# Shaping a minibinder for a Pandoraea A/B barrel domain

The starting design is a 71-residue minibinder that rests several strands, a helix and its C-terminal tail against the stress responsive A/B barrel domain from Pandoraea.

Target sequence: MNTTPLADAAHAAEPADSAEPTVAERLARRCAHMGDRAFTAREYGSAPIRHIVLLRFADGVPTEKRDQMIERFLRLKDDCRRDGRPYIRSIEYGRQESGEGNAYGFEHAFVVTFDSEGDRNYYTGEPIVRDATCFDPVHHAFKAAIGPMLAPNGVLVFDFFPGAQ

Starting design: METIKKSVKFDKDDNATQTLFLDTGDEIELYYKEIDGIYVLEGYEQIKKVNANDSQVKEVVEAQLASNLII

Co-folded model of the target and the binder:
């Protein structure tokens, strides 16, 4: 059977900002195909990968709470473990220092480095990795602690492979 | 229907009240209990009703909870 829809799909895919799957869609399909265990295996995929997190707190969150959450994020380097061992290569933190005016209100940046895509997939967990035995419960709990304190659109995430094209 | 502003306050037991301000003018309070360093939703209430019905309020609360997990 084949069909005219194939040609239409090719045309629908060409605009840079339409018809193409997002990164999230590609990763979700990959996880569904491989299964959660393979998708989160320590040796899976390309390495290293950087996970950038920019944060903006909601109005009213006291400085003490903000500092506690920042410190808790940094402690994930030691607290997040697989098979009893830390797996995060590094977490770097800084406050906003750009004067150019394009900060969109973000005041805190974290760069988390993983040794592999599999470690990143284990860390991030939901919504892509749904089997709780295949994602990091410590990071999951951290999300439940900090998430309610963030402003609307108060998280920006950008993951990349250094030196890749 | 979008949340355009949030504020959060903490009581003496570290429980949190989150207020969502919607682009419609509606306001929703979410009540979290602090348990072992985690905030668990225990209820919510539409404290200012302008345009959102109960079903829409529920959807906004569910979206807020889902957004807490994207970090």
């Amino acid at each position: 059977m084949n069909t005219t829809p194939l040609a239409d799909a090719a045309h629908a895919a060409e605009p840079a900002d339409s018809a193409e799957p997002t990164v999230a869609e590609r990763l979700a399909r990959r996880c569904a195909h491989m299964g959660d265990r393979a998708f989160t295996a320590r040796e899976y995929g390309s390495a290293p990968i950087r996970h950038i997190v920019l944060l903006r707190f909601a109005d009213g969150v006291p400085t003490e709470k903000r500092d506690q959450m920042i410190e808790r994020f940094l402690r994930l380097k030691d607290d997040c473990r697989r098979d009893g061992r830390p797996y995060i290569r590094s977490i770097e933190y800084g406050r906003q220092e750009s004067g150019e005016g394009n900060a969109y209100g973000f005041e805190h940046a974290f760069v988390v480095t993983f040794d592999s895509e599999g470690d990143r997939n284990y860390y991030t967990g939901e919504p892509i990795v749904r089997d709780a035995t295949c994602f990091d419960p410590v990071h999951h709990a951290f999300k439940a602690a900090i998430g309610p304190m963030l402003a609307p659109n108060g998280v920006l995430v950008f993951d990349f492979f250094p030196g890749a094209q | 229907m979008e949340t355009i502003k949030k504020s959060v306050k903490f009581d003496k037991d570290d429980n949190a009240t989150q207020t969502l301000f919607l682009d419609t003018g509606d306001e929703i309070e979410l009540y979290y209990k602090e348990i072992d360093g985690i905030y668990v939703l225990e209820g919510y209430e539409q404290i200012k009703k302008v345009n959102a019905n109960d079903s829409q309020v529920k959807e906004v609360v569910e979206a807020q909870l889902a957004s807490n997990l994207i970090i």

The binder's first strand pairs with the target's loop at D59, through backbone hydrogen bonds from K6 and V8. Nearby, binder F10 and D14 meet the target helix carrying K65. Binder residues 37 to 39 reach target R72 and the helical stretch from A141 to M149, while the tail residue I71 settles against the target's strands.

Every structure and effect described here comes from comparing computer predictions of the complex, and none has been measured. Each mutant carries one substitution and is judged against the parent sequence, the best design up to that point.

## Y to L at position 39

Y39, in the binder's fourth strand, lies against target A145 and M149 and forms a backbone hydrogen bond with A144. Can leucine stand in for the ring?

The modelled interface holds about level, and the parent sequence stays. L39 gives up those contacts and touches target P148 instead, so one nonpolar contact may be making up for others.

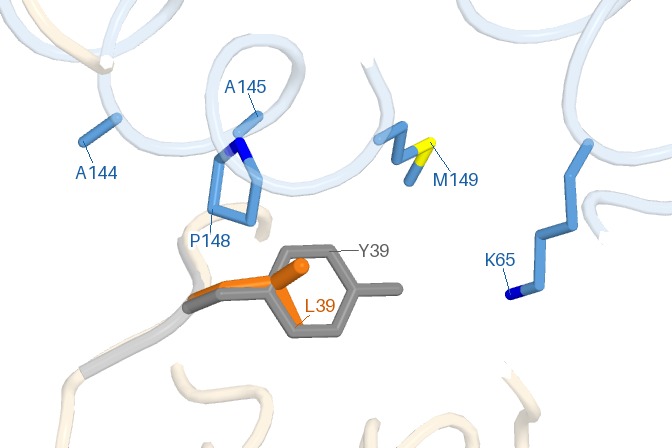
Y to L at binder position 39, with the old side chain in gray, the new one in orange, and target K65, A144, A145, P148 and M149 in blue. These views use one predicted model apiece and draw its polar contacts as dashes; a bond that most other predictions lack is treated as absent in the text.

## I to P at position 38

Next door, binder I38 rests on target A141 and A144. What does proline do here?

It is predicted to diminish binding, and isoleucine stays. P38 touches only A141, and the hydrogen bond from binder G37 to target R72 disappears, although binder T3 and Y39 gain contacts with target prolines. Proline restricts the backbone and has no amide hydrogen, which probably unsettles this end of the strand.

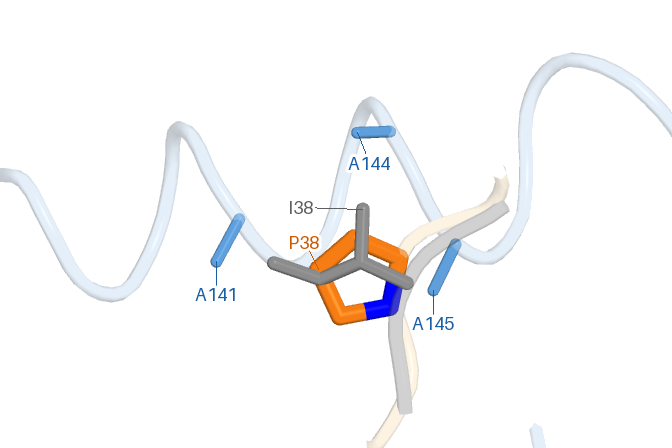
I to P at binder position 38, beside target A141, A144 and A145.

## N to Y at position 68

N68, in the binder's helix, sits against target G147 and P148. How does a large aromatic side chain fare there?

The modelled interface improves, and this mutant becomes the parent sequence. Y68 touches the same residues, but glycine leaves the target's backbone exposed and proline offers a nonpolar ring, a surface that an aromatic face plausibly covers better than a small amide. Elsewhere, binder Y39 picks up target P148, and binder I71 trades target V53 and L55 for L150.

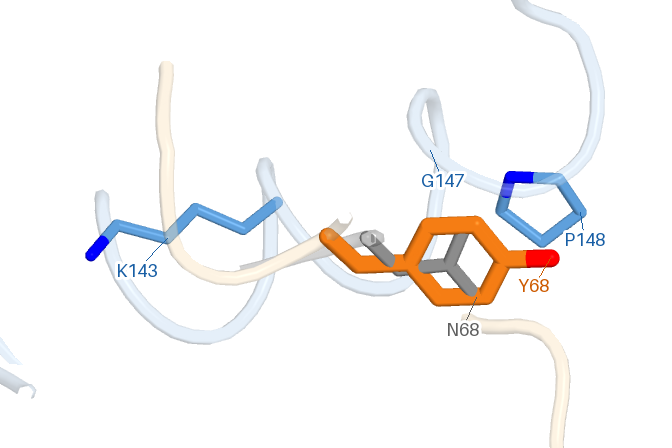
N to Y at binder position 68, with target K143, G147 and P148.

## Y to L at position 39, alongside Y68

Binder Y39 now touches target P148 as well as A145 and M149, and still hydrogen bonds to A144. Does leucine behave differently in this setting?

Again the predicted binding hardly moves, so tyrosine remains. L39 keeps only the contact with P148. The ring's longer reach appears dispensable in either background.

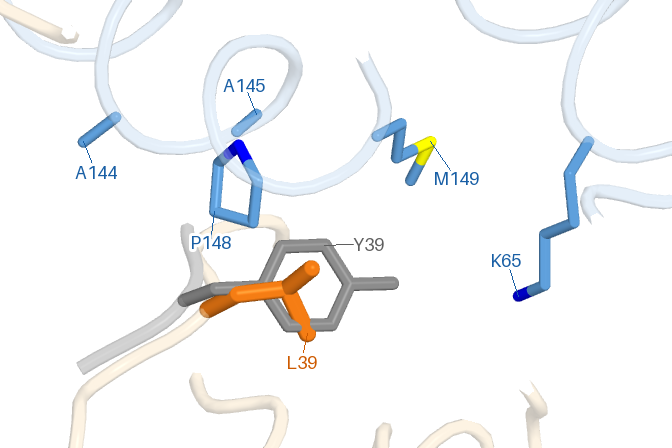
Y to L at binder position 39, among target K65, A144, A145, P148 and M149.

## G to I at position 37

G37 lies in a binder loop, where its backbone accepts a hydrogen bond from target R72. What happens when it acquires a branched, nonpolar side chain?

The modelled interface deteriorates sharply, and glycine is kept. I37 preserves the hydrogen bond and even leans on R72, while binder S7 loses touch with target D59. An added contact is therefore no guarantee of a gain. The loop may need a backbone shape that isoleucine adopts poorly, or greasy bulk may be unwelcome beside the arginine.

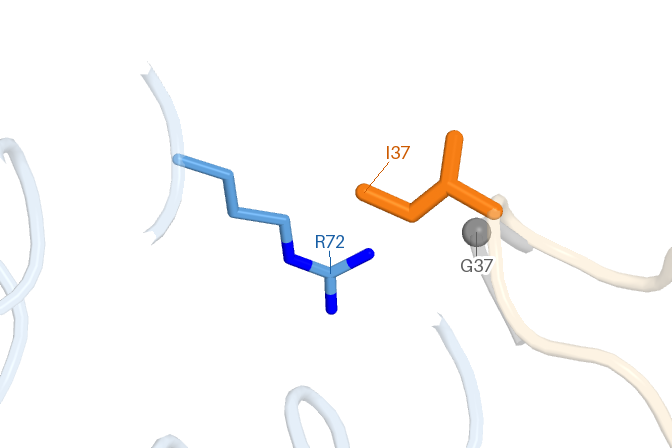
G to I at binder position 37, next to target R72.

## F to T at position 10

F10, on the binder's first strand, nestles among target V61, P62, K65 and M149. Is a small, polar threonine enough for this site?

The substitution is predicted to diminish binding and is dropped. T10 only grazes P62. Binder V8 reaches target M149 and binder K6 gains a hydrogen bond to the P148 backbone, but these apparently cannot replace the ring's cover of a largely nonpolar patch.

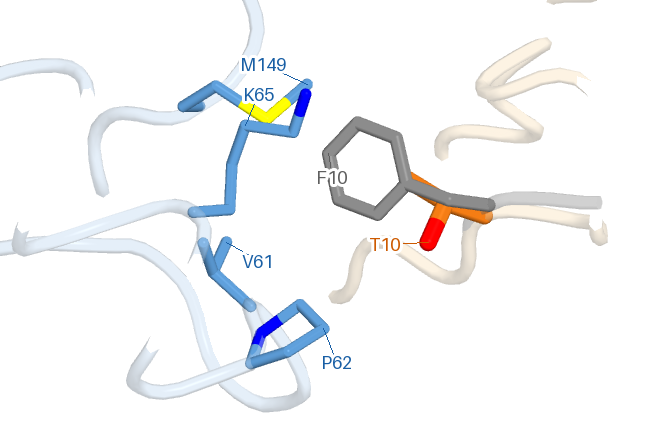
F to T at binder position 10, with target V61, P62, K65 and M149.

## I to K at position 38

Binder I38 covers target A141 and A144. Can a charged residue do the same job?

Predicted binding is essentially unchanged, and the parent sequence stands. K38 touches both alanines, presumably using its hydrocarbon stem while the charged tip stays in water.

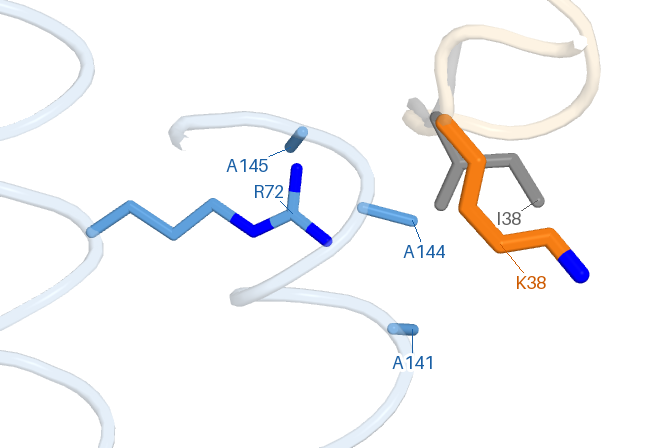
I to K at binder position 38, near target R72, A141, A144 and A145.

## G to V at position 37

Binder G37 meets target R72 through its backbone alone. How does valine, a carbon shorter than isoleucine, fit?

The modelled interface deteriorates, though less than with isoleucine, and glycine stays. V37 keeps the hydrogen bond and presses on R72. Both residues are nonpolar and branch close to the backbone, so they may share the same difficulty.

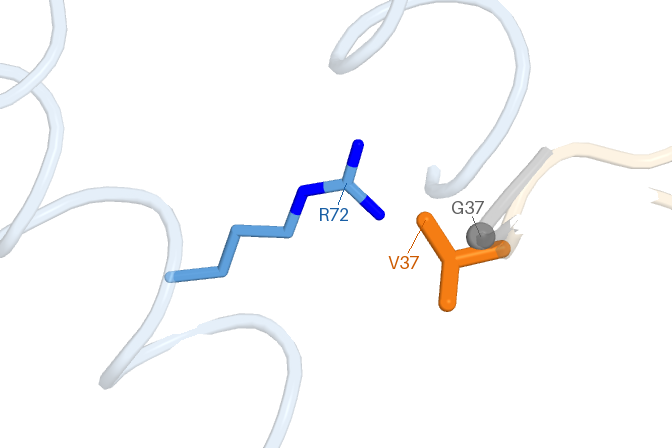
G to V at binder position 37, beside target R72.

## G to D at position 43

G43, farther along the binder's fourth strand, has no lasting contact with the target. Does a negative charge here matter?

The modelled interface is indifferent, and the substitution is not carried forward. D43 makes no lasting contact either, which likely explains the lack of effect.

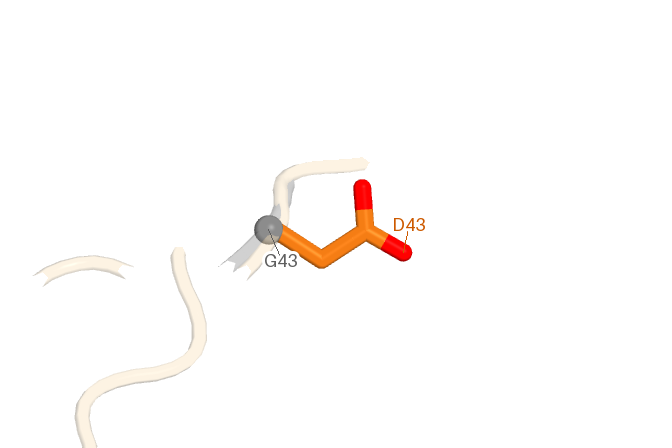
G to D at binder position 43, with no target residue close enough to be drawn.

## D to L at position 14

D14, in the binder's second strand, forms a salt bridge with target K65. What follows if leucine, similar in shape but uncharged, takes its place?

This mutant is predicted to diminish binding greatly, so aspartate remains. L14 merely brushes K65, and a new hydrogen bond from binder Y39 to that lysine does not rescue the design. The lost charge pair is the likeliest cause.

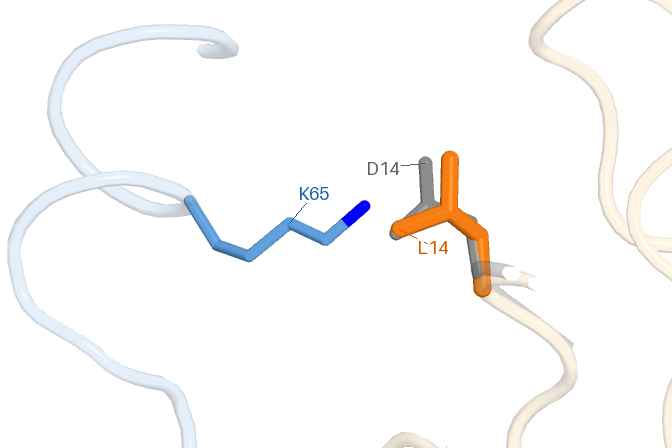
D to L at binder position 14, with target K65.

## S to E at position 7

Binder S7 touches target D59, between the residues that make the backbone pairing. How does glutamate fare beside an aspartate?

Predicted binding stays much the same, and serine is retained. E7 does bring like charges close together, but its flexible side chain and the surrounding water may soften the repulsion.

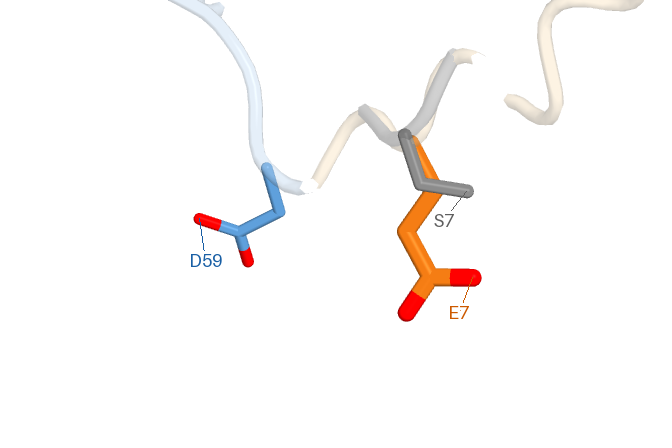
S to E at binder position 7, next to target D59.

## G to D at position 37

Return to binder G37 and its backbone hydrogen bond with target R72. What about an acidic side chain?

The modelled interface neither improves nor deteriorates appreciably, leaving the parent sequence in place. D37 keeps the hydrogen bond without forming a salt bridge, and binder K6 gains a hydrogen bond to the backbone of target P148. Glycine is thus not the only option. Aspartate tolerates unusual loop geometry better than valine or isoleucine, and its charge may suit the nearby arginine.

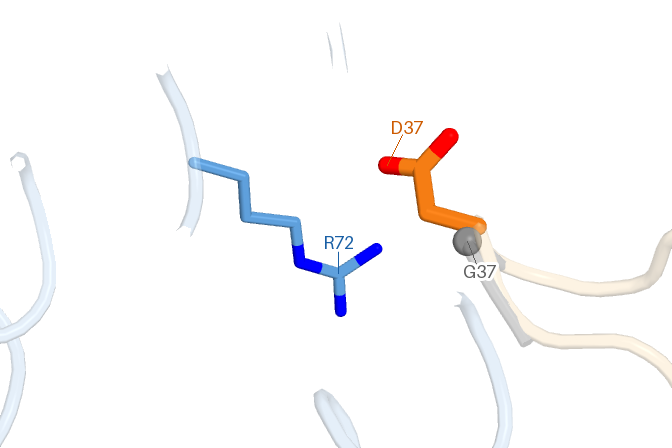
G to D at binder position 37, beside target R72.

## F to Y at position 10

Binder F10 contacts target V61, P62, K65 and M149. Does adding just a hydroxyl group make a difference?

It does, as the modelled interface deteriorates, and phenylalanine stays. Y10 holds on to P62 and K65 but loses V61 and M149. The polar tip probably displaces the ring from the nonpolar part of the site. Taken with threonine, this suggests that both size and nonpolar character matter.

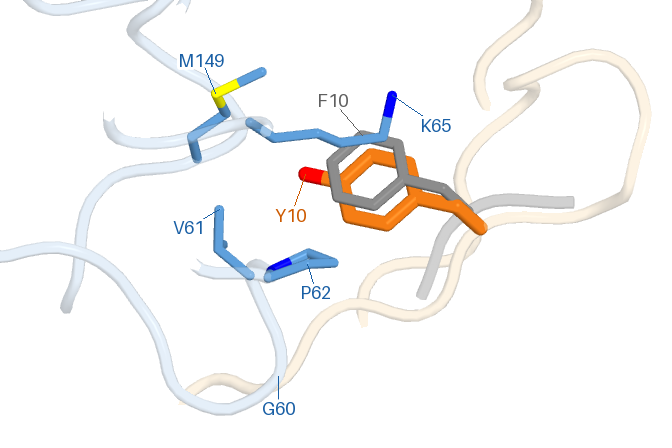
F to Y at binder position 10, among target G60, V61, P62, K65 and M149.

## Y to A at position 68

Binder Y68 spans target G147 and P148. What if it is trimmed to alanine?

The trimming is predicted to diminish binding, and tyrosine is kept. A68 reaches only G147. The binder's tail also shifts: I70 meets target V157, while I71 gains target F73 and a hydrogen bond to H51 but loses L150. Even with these new contacts the mutant falls behind, supporting the idea that covering P148 with a ring is valuable.

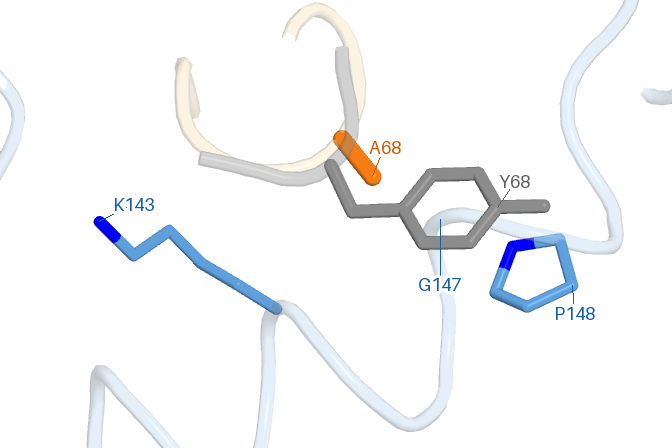
Y to A at binder position 68, with target K143, G147 and P148.

## G to M at position 37

Binder G37, hydrogen bonded to target R72, has no side chain. How does the loop take to methionine, which is nonpolar but unbranched?

The modelled interface deteriorates, so this mutant is set aside. M37 retains the hydrogen bond and adds no contact. Branching cannot be the whole explanation, then. With aspartate tolerated and isoleucine, valine and methionine all disfavored, the position seems to dislike nonpolar bulk.

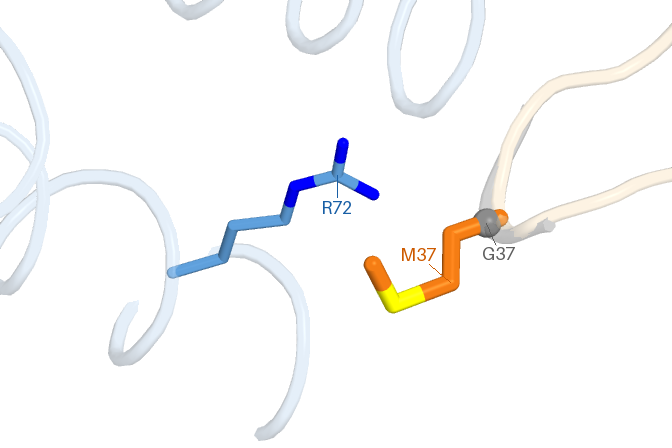
G to M at binder position 37, next to target R72.

## Q to V at position 18

Q18, in the binder's second strand, donates a hydrogen bond to the backbone of target P148. What comes of a valine, whose side chain cannot make that bond?

Valine is predicted to boost binding and enters the parent sequence. V18 itself scarcely reaches P148, but binder K6 now lies against that proline and hydrogen bonds to its backbone, and binder I71 gains a hydrogen bond to target H51. The shorter side chain may make room for K6, and valine also suits a strand. The K6 bond alone is unlikely to be the reason, since it also appears in mutants that bring no gain.

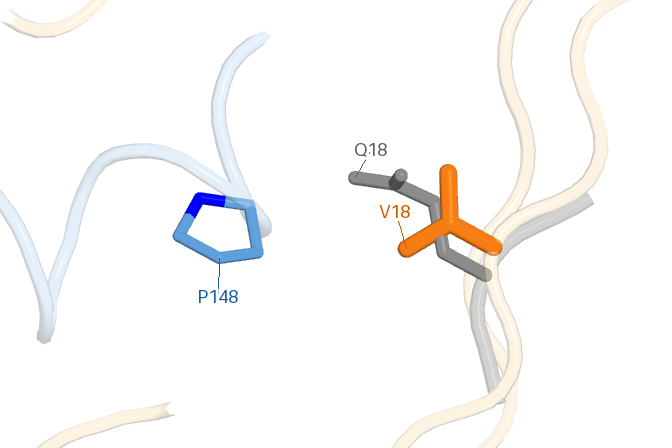
Q to V at binder position 18, beside target P148.

## Q to E at position 64

Q64, in the binder's helix, makes no persistent contact with the target. Does turning its amide into an acid change anything?

The modelled interface improves, and the mutant takes over as the parent sequence. E64 only skims target G147, so direct contacts do not explain the gain. A longer-range attraction, perhaps to target K143, is possible but unproven.

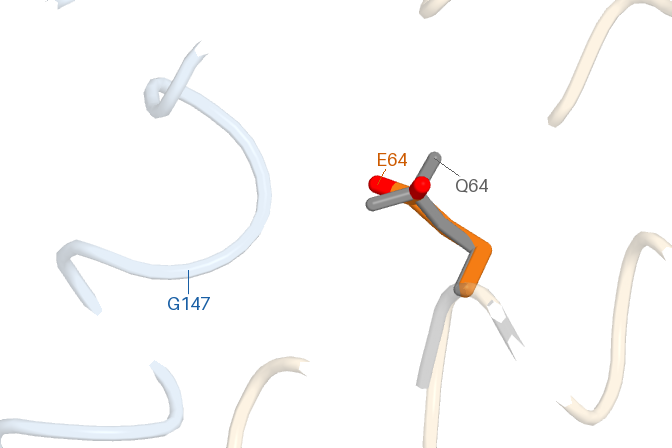
Q to E at binder position 64, near target G147.

## I to A at position 38

Binder I38 still rests on target A141 and A144. How much changes when it shrinks to alanine?

Very little changes in the predicted binding, and isoleucine stays. A38 keeps A144 and lets go of A141. Since lysine is also tolerated while proline is not, backbone geometry probably matters more here than side-chain size.

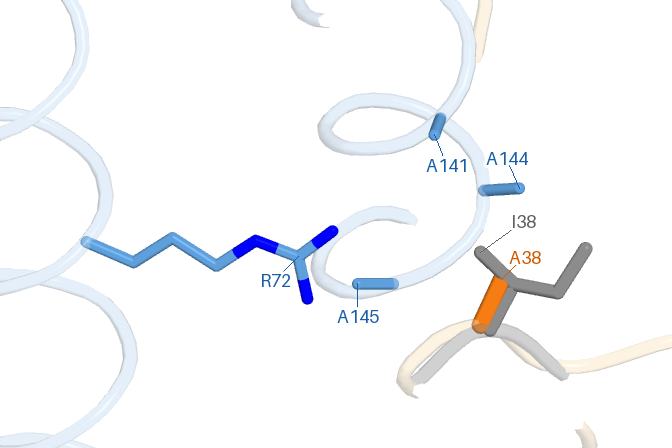
I to A at binder position 38, with target R72, A141, A144 and A145.

## The resulting design

The best design carries N to Y at position 68, Q to V at position 18 and Q to E at position 64. Its modelled interface is greatly improved over the start and is predicted with confidence.

Final design: METIKKSVKFDKDDNATVTLFLDTGDEIELYYKEIDGIYVLEGYEQIKKVNANDSQVKEVVEAELASYLII

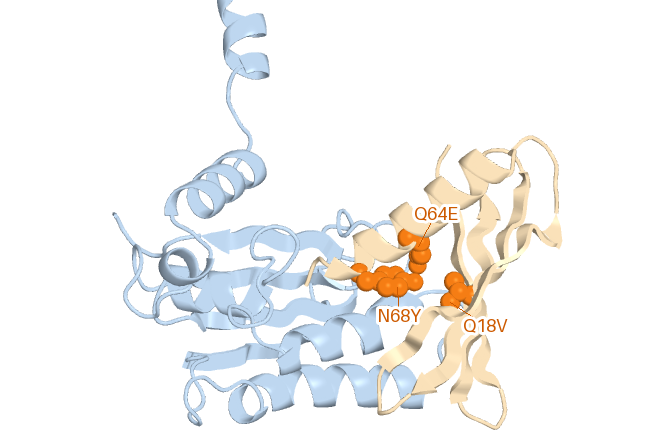
The whole final complex, with the target in pale blue, the binder in pale orange and the side chains that differ from the start as orange spheres.

## What this target wants from a binder

The predictions favor an acidic residue at binder position 14 to pair with target K65, phenylalanine at position 10 against target P62, K65 and M149, and an aromatic ring at position 68 over target G147 and P148. They also prefer valine at position 18 and glutamate at position 64 to glutamine, for less certain reasons.

In the final model, binder K6 and V8 pair with the backbone of target D59, and the binder's tail rests on target F73, F142, V155 and V157, though no substitution tests these contacts directly. Binder positions 7, 38, 39 and 43 show some freedom, and position 37 accepts glycine or aspartate.

The predictions argue against nonpolar bulk at position 37, proline at 38, a small or hydroxyl-bearing side chain at 10, trimming the ring at 68, and losing the charge at 14.